Side-chain swaps in a minibinder against a Tannerella serpentiformis transporter

The target was a transporter from Tannerella serpentiformis, possibly a single domain of it.

Target sequence: MQHAQNAREDVRQLMRVDIETKWSNLSEAYLQIDLARRSVASATENLRLNRDSYEAGTVPLTDLLDAQTQLRLARDRYTEACTAYCNARTAYRQAVGE

Starting binder sequence: SDEEKKKFKKKIKKILKMLKGEDSDDKEELAELFKMFKEVLKEMKKDDVFPDMIKQMLKIIDSMLEAPGEDKEMFKIHKNAMKDMLEQALLILS

Predicted complex (target, then binder):
């Protein structure tokens, strides 16, 4: 009897840890979306500043092209973060029985 | 305590019902629901039940409240994340 009760409690603890792990992964994936979105906003403003400076003749074309590249990379990370969130959410909801 | 858990469950279920009935384009209503939920979570944190998960929920809510008004896709993600957090809070209180 005592061993059966201990085994049942051990299984419950493992399920709780699994849910907590998947919740932690989901929470981190959400926060990465927020970070990526803020990075897109920052890169967008940086591109605007570099475009204005290039048109005024105060920075070379390579600075403008670098700013365009950084914006594209930030947008790619945003897309990847949204995908990772969807995957983490699916795993989480499966673990809680959804 | 069990009485406090019952009180928290009632508040969370009310917020979840309001979220499910809310129009998806009302950002001010959603922010108010997050503030209500944040206050419930702060009280639950004092009970020391799943403290790391509640801490994570509070971080997510703070991120949502600081996010600028933005496109429809990000609003949908916020609503889904709020729904998941409310359901998780009910799970840890069960």
């Amino acid at each position: 009897m005592q061993h059966a009760q201990n085994a049942r409690e051990d299984v419950r603890q493992l399920m709780r840890v699994d849910i907590e792990t998947k919740w932690s992964n989901l929470s981190e994936a959400y926060l990465q979306i927020d970070l990526a979105r803020r990075s897109v906003a920052s890169a967008t403003e940086n591109l605007r500043l570099n475009r204005d400076s290039y048109e005024a003749g105060t920075v070379p074309l390579t600075d403008l092209l670098d700013a365009q590249t950084q914006l594209r990379l930030a947008r790619d990370r945003y897309t990847e973060a949204c995908t990772a969130y969807c995957n983490a959410r699916t795993a989480y909801r499966q673990a809680v029985g959804e | 305590s069990d009485e406090e858990k019952k009180k928290f469950k009632k508040k969370i279920k009310k917020i979840l019902k309001m979220l499910k009935g809310e129009d998806s384009d009302d950002k001010e209503e959603l922010a108010e629901l997050f503030k209500m939920f944040k206050e419930v979570l702060k009280e639950m944190k004092k009970d020391d039940v799943f403290p790391d998960m509640i801490k994570q929920m509070l971080k997510i809510i703070d991120s949502m409240l600081e996010a600028p008004g933005e496109d429809k896709e990000m609003f949908k993600i916020h609503k889904n994340a709020m729904k998941d957090m409310l359901e998780q809070a009910l799970l840890i209180l069960s």

All structures and binding effects were predicted computationally rather than measured.

The starting binder served as the first template, the best design so far on which each variant was built and judged. The swap p.Met53Arg replaced a helix 3 methionine lying against target Glu20 and Trp23. It improved the predicted affinity, and the variant became the template. Arginine stayed against Trp23 and formed a salt bridge with Glu20, although a few packing contacts elsewhere disappeared. A polar residue probably suited this acidic neighbourhood better than methionine.

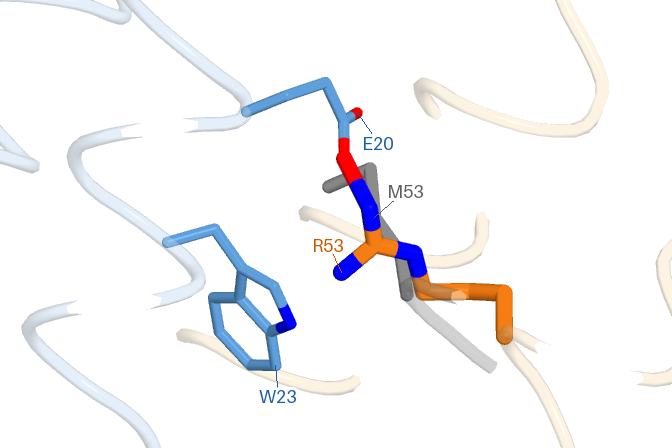
The p.Met53Arg swap near target Glu20 and Trp23, with the old side chain gray, the new one orange and target residues blue. Here and below, any dashes link polar atoms that lie close in one sampled model; some don't hold up in repeat predictions, and the text doesn't count them.

In helix 3, p.Ser63Tyr replaced a serine hydrogen-bonded to target Asp34. Predicted engagement of the target waned, and serine was retained. Tyrosine gave up that bond and leaned on target Leu31 instead, suggesting that the ring was too bulky to sit beside Asp34.

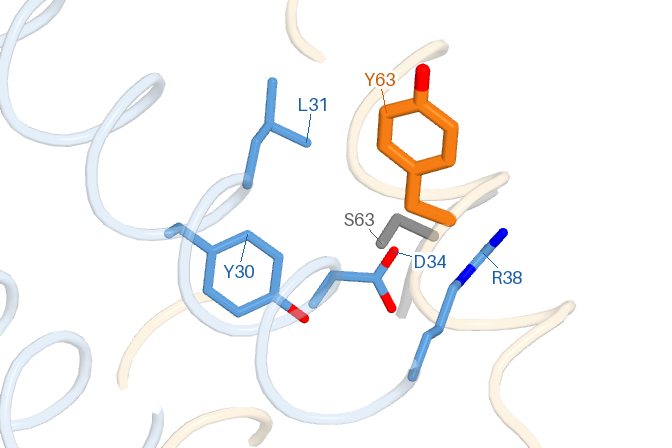
The p.Ser63Tyr swap with target Tyr30, Leu31, Asp34 and Arg38.

The helix 4 swaps p.Glu87Arg and p.Gln88Asn were made together. Glu87 had formed a salt bridge with target Arg93, while Gln88 had touched target Trp23 and hydrogen-bonded to Glu20 and Tyr92. The predicted interface was far poorer than the template's, and neither swap was kept. No reliable binding mode emerged. Repulsion from Arg93 and the shorter reach of asparagine were both plausible causes.

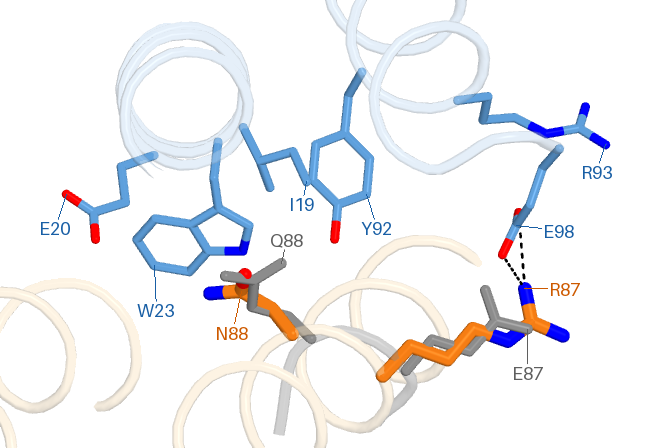
The p.Glu87Arg and p.Gln88Asn swaps near target Glu20, Trp23, Tyr92 and Arg93.

The swap p.Asp84Glu lengthened a helix 4 residue that paired with target Arg89 and Arg93 and also touched Leu26 and Tyr92. Introducing it sharply decreased predicted affinity, so aspartate stayed. The binder could not be placed with confidence. Because the charge was conserved, the site appeared sensitive to side-chain length.

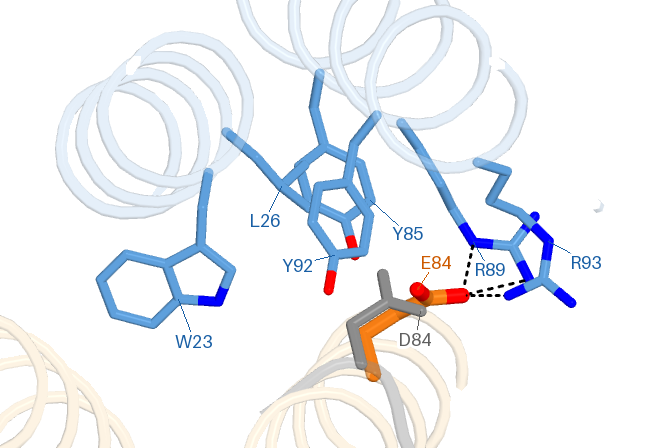
The p.Asp84Glu swap among target Leu26, Arg89, Tyr92 and Arg93.

With p.Gln88Val, the glutamine that touched target Trp23 and bonded to Glu20 and Tyr92 was changed alone. This likely made a looser binder, and the template stood. Valine kept only the Trp23 contact, presumably being too short to reach the other partners and unable to hydrogen-bond through its side chain.

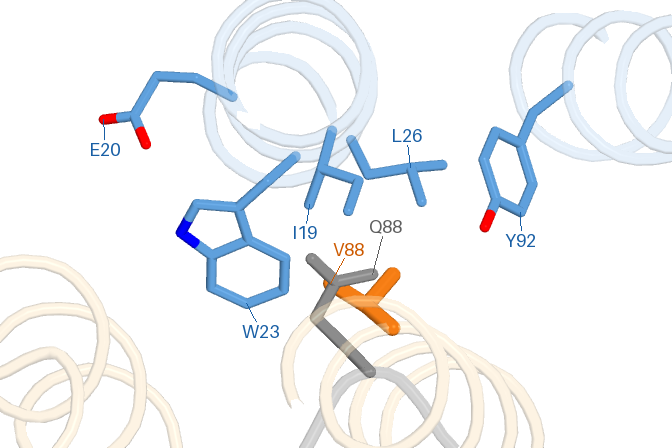
The p.Gln88Val swap near target Glu20, Trp23 and Tyr92.

Next, p.Met74Phe and p.Ile77Leu altered helix 4, where Met74 met target Ile33 and Tyr78, and Ile77 nestled among target Tyr30, Ile33, Cys82 and Tyr85. This sequence was predicted to bind much more loosely and was dropped. Its placement was uncertain. Both swaps preserved hydrophobic character, so shape may have mattered, though neither could be blamed individually.

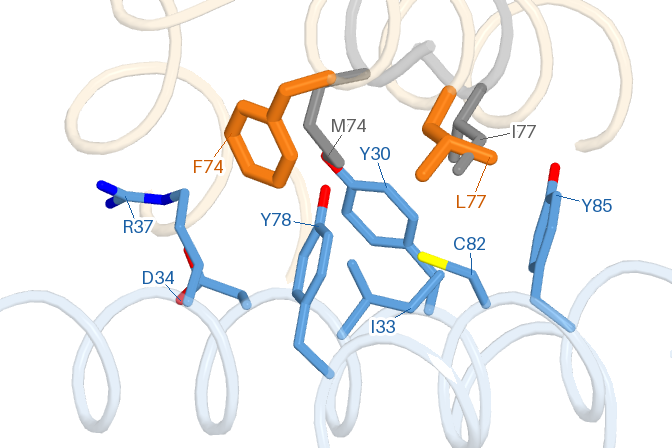
The p.Met74Phe and p.Ile77Leu swaps near target Tyr30, Ile33, Tyr78, Cys82 and Tyr85.

Another variant combined p.Glu66Gln, p.Asp71Glu and p.Ala81Gln. Glu66 in helix 3 had paired with target Arg38, while loop residue Asp71 and helix 4 residue Ala81 had grazed target Tyr78 and Tyr85, respectively. Predicted affinity was severely compromised, and the swaps were discarded. No dependable complex was obtained. Neutralizing Glu66 or enlarging either small residue could have been responsible.

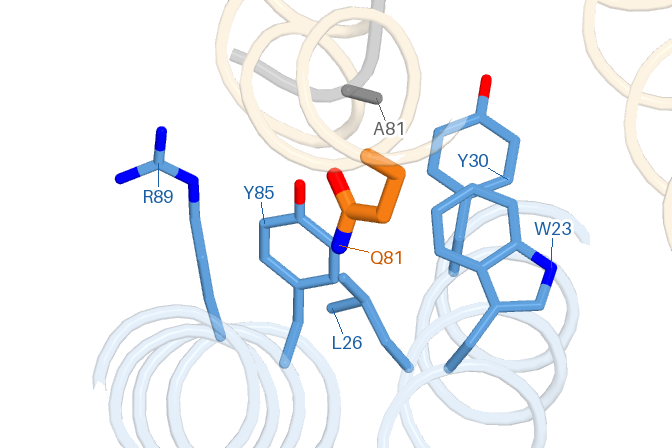
The p.Ala81Gln swap near target Leu26, Tyr30 and Tyr85, with the variant overlaid on the template's pose.

In helix 3, p.Arg53Ile and p.Lys59Leu replaced the arginine contacting target Glu20 and Trp23 and a lysine resting on target Leu31. Modelled engagement fell steeply, leaving the template in place. The binding orientation was unresolved. Exchanging two charged residues for hydrophobic ones may have been unfavorable at these probably exposed positions.

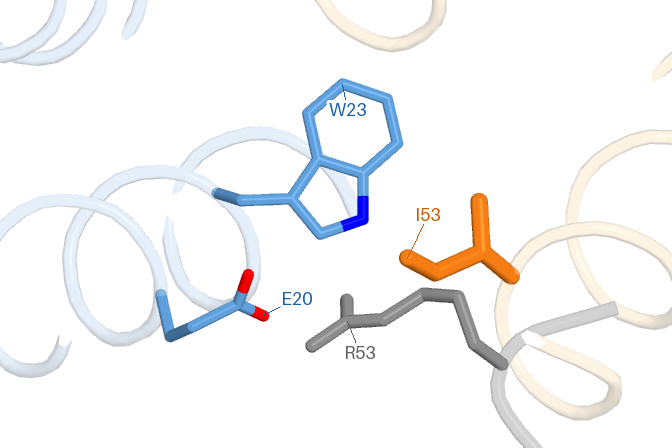
The p.Arg53Ile swap near target Glu20 and Trp23, with the variant overlaid on the template's pose.

The single swap p.Arg53Asn also removed the arginine that paired with target Glu20 and lay on Trp23. The predicted interface was about as good as the template's, and arginine was retained. Asparagine made no stable target contact. Elsewhere, binder Gln56 lost its hydrogen bond to Trp23, while binder Ser63 and Ala81 gained packing against target Asp34 and Tyr30. The salt bridge therefore seemed dispensable, and the earlier gain may have owed as much to removing methionine.

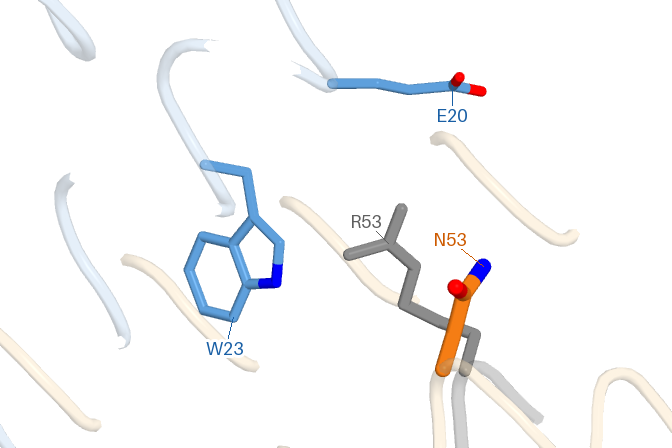
The p.Arg53Asn swap beside target Glu20 and Trp23.

The swap p.Asp84Tyr put an aromatic ring in place of the aspartate bridging target Arg89 and Arg93. Introducing it greatly reduced predicted affinity, and it was rejected. No credible pose remained. Tyrosine lacked the negative charge and, like glutamate, probably exceeded the available space.

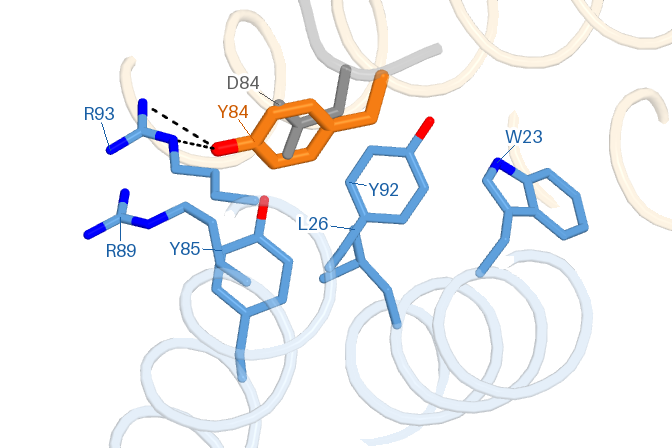
The p.Asp84Tyr swap among target Leu26, Tyr85, Arg89, Tyr92 and Arg93.

The pair p.Met57Gly and p.Asn80Phe replaced a helix 3 residue on target Trp23 and a helix 4 residue against target Arg89. Together they likely made a far looser binder and were not adopted. The complex was poorly defined. Glycine would strip away packing and can destabilize a helix, while phenylalanine might crowd Arg89, but these effects were not separated.

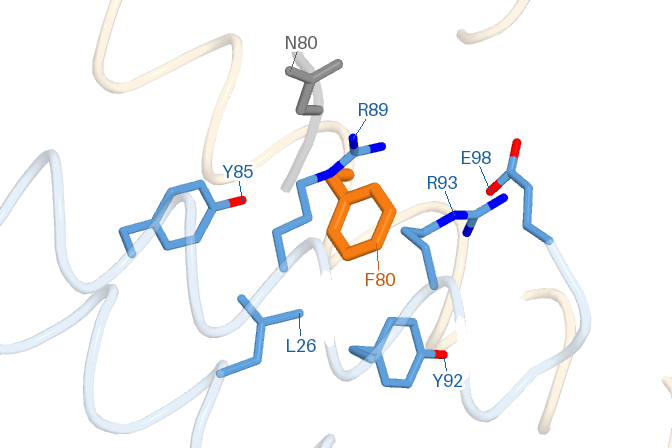
The p.Asn80Phe swap near target Tyr85 and Arg89, with the variant overlaid on the template's pose.

In the loop, p.Asp71Asn neutralized a residue that only brushed target Tyr78. The sequence was predicted to bind much more weakly, so aspartate remained. No trustworthy pose was found, and so slight a contact did not explain the size of the loss. The carboxylate may have supported the loop's conformation.

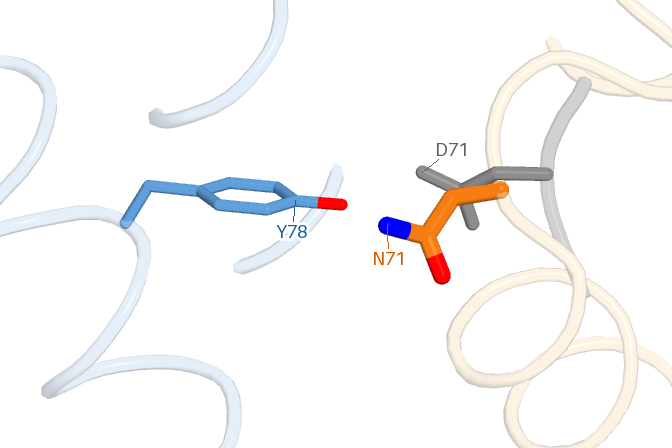
The p.Asp71Asn swap beside target Tyr78.

The swaps p.Ile77Met and p.Asp84Trp changed both the isoleucine among target Tyr30, Ile33, Cys82 and Tyr85 and the aspartate paired with target Arg89 and Arg93. Expected affinity was badly compromised, and the template was unchanged. The binder had no well-defined position. The result matched the other enlargements of Asp84, although methionine may have contributed.

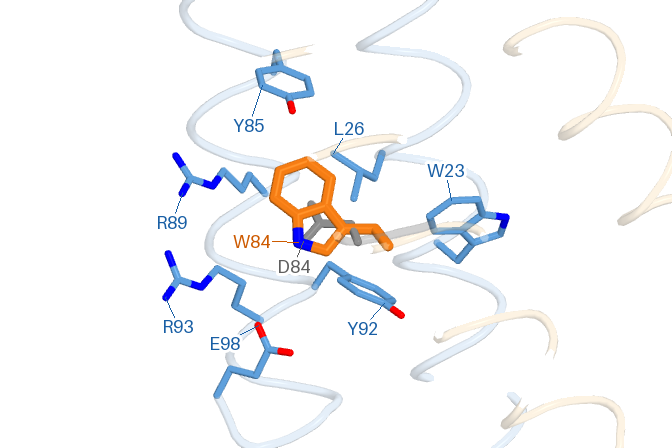
The p.Asp84Trp swap near target Leu26, Arg89, Tyr92 and Arg93.

A further variant carried p.Gln56Glu, p.Gln88Phe and p.Ile92Leu. Gln56 in helix 3 had bonded to target Trp23 and touched Ser27. In helix 4, Gln88 had contacted target Glu20, Trp23 and Tyr92, whereas Ile92 had no lasting partner. Predicted engagement intensified, and all three swaps entered the template. Glu56 kept the Trp23 bond, Phe88 packed against Glu20 and Trp23, and Leu92 grazed target Arg16. A broad ring may have compensated for the lost hydrogen bonds where valine could not, but its contribution was not isolated.

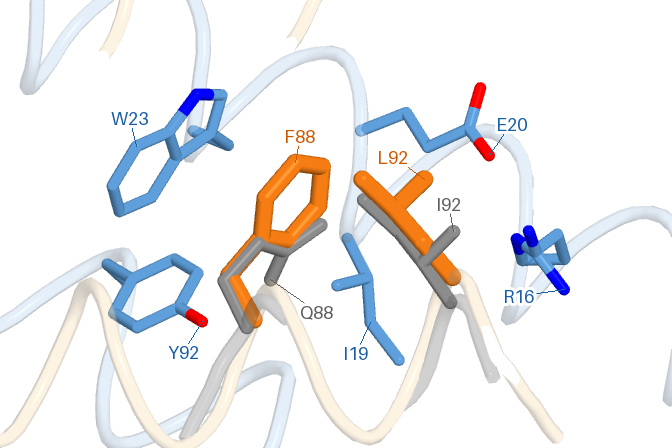
The p.Gln88Phe and p.Ile92Leu swaps near target Arg16, Ile19, Glu20 and Trp23.

The swaps p.Ser63Ala and p.Met74Leu replaced the serine bonded to target Asp34 and the methionine now resting on target Ile33. The predicted interface surpassed the template's, and both were carried forward. Ala63 sat against Asp34, and Leu74 lightly touched target Ile33, Arg37 and Tyr78. Binder Phe88 gained contact with target Ile19, while binder Asp84 lost target Leu26. These contacts offered no clear explanation, although both new residues favor helices. Small size seemed more important at position 63 than a hydrogen bond.

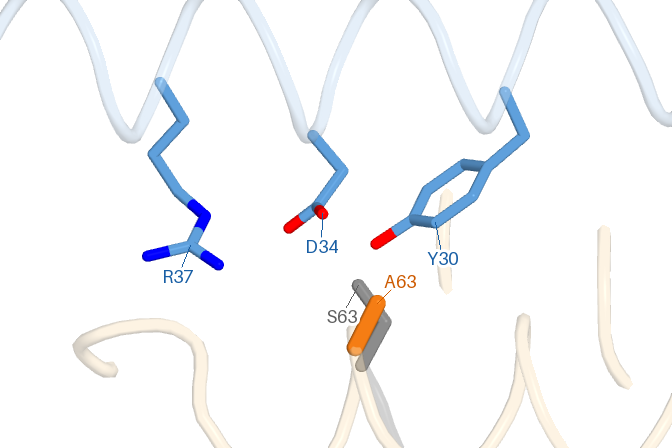
The p.Ser63Ala swap near target Tyr30, Asp34 and Arg37.

The swaps p.Ala67Asp, p.Ile77Tyr and p.His78Glu were then combined. Loop residue Ala67 had lain against target Arg37, Ile77 had contacted target Tyr30, Ile33, Cys82 and Tyr85, and helix 4 residue His78 had packed against and hydrogen-bonded to Tyr30. Introducing them decreased predicted affinity, and none was kept. Asp67 only skimmed Arg37, forming no salt bridge, and binder Pro68 lost contact with that arginine. Tyr77 traded Tyr30 for target Cys86, while Glu78 touched Tyr30 without the hydrogen bond. A weaker hold on Tyr30 and Arg37 may have outweighed the packing gained elsewhere.

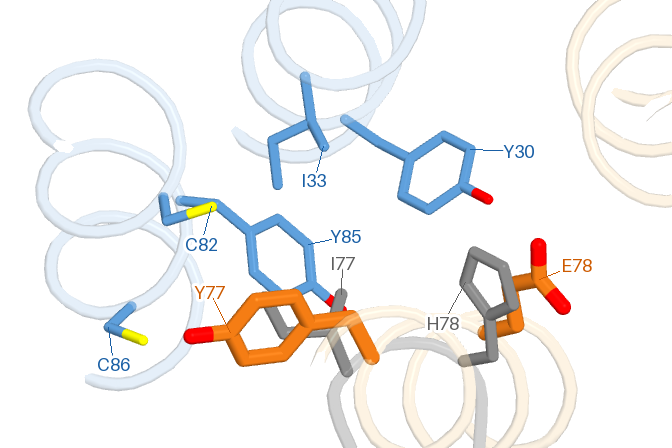
The p.Ile77Tyr and p.His78Glu swaps near target Tyr30, Ile33, Cys82, Tyr85 and Cys86.

The combination of p.Arg53Leu, p.Ile60Val and p.Ala81Ile altered an arginine now bonded to target Glu20 and Ser24, a helix 3 isoleucine on target Ser27, Tyr30 and Leu31, and the alanine grazing target Tyr85. It likely made a much looser binder and was set aside. Leu53 had no persistent contact, and Val60 no longer reached Leu31. Ile81 met Tyr30, but binder Ile77 lost target Cys82. Thinner packing at position 60, crowding at 81 or the hydrophobic residue at 53 could each have contributed.

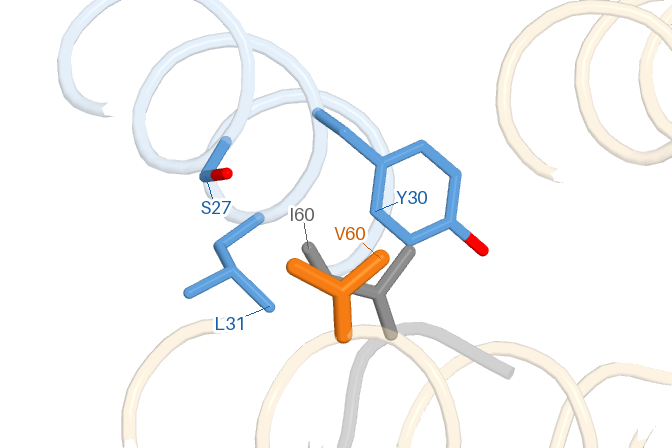
The p.Ile60Val swap with target Ser27, Tyr30 and Leu31.

The best design overall carried p.Met53Arg, p.Gln56Glu, p.Ser63Ala, p.Met74Leu, p.Gln88Phe and p.Ile92Leu. It had a confidently modelled interface and was predicted to bind far better than the starting binder.

Final binder sequence: SDEEKKKFKKKIKKILKMLKGEDSDDKEELAELFKMFKEVLKEMKKDDVFPDRIKEMLKIIDAMLEAPGEDKELFKIHKNAMKDMLEFALLLLS

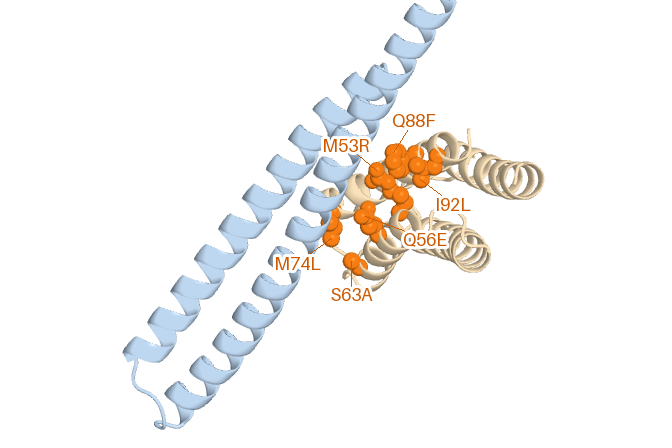
The final complex, with the target pale blue, the binder pale orange and side chains that differ from the start shown as orange spheres.

Overall, the predictions favored hydrophobic packing around two aromatic target residues. Binder Met57, Met85 and Phe88 covered Trp23, with Phe88 and Leu91 extending to target Ile19, while binder Ile60, Met64, Ile77 and His78 surrounded Tyr30. Acidic binder residues met the target's arginines, with Glu66 at Arg38, Asp84 at Arg89 and Arg93, and Glu87 at Arg93. Many of these positions were tested only in combination or not at all.

Single swaps gave the clearest predicted preferences: aspartate at binder position 84, aspartate at 71 (hydrogen-bonded to target Tyr78 in the final model), a small residue at 63 and a polar one at 53. The predictions disfavored enlarging Asp84, neutralizing Asp71, and placing tyrosine at 63 or valine at 88. Combined swaps also cautioned, less decisively, against replacing Ile77 or putting a positive charge at position 87.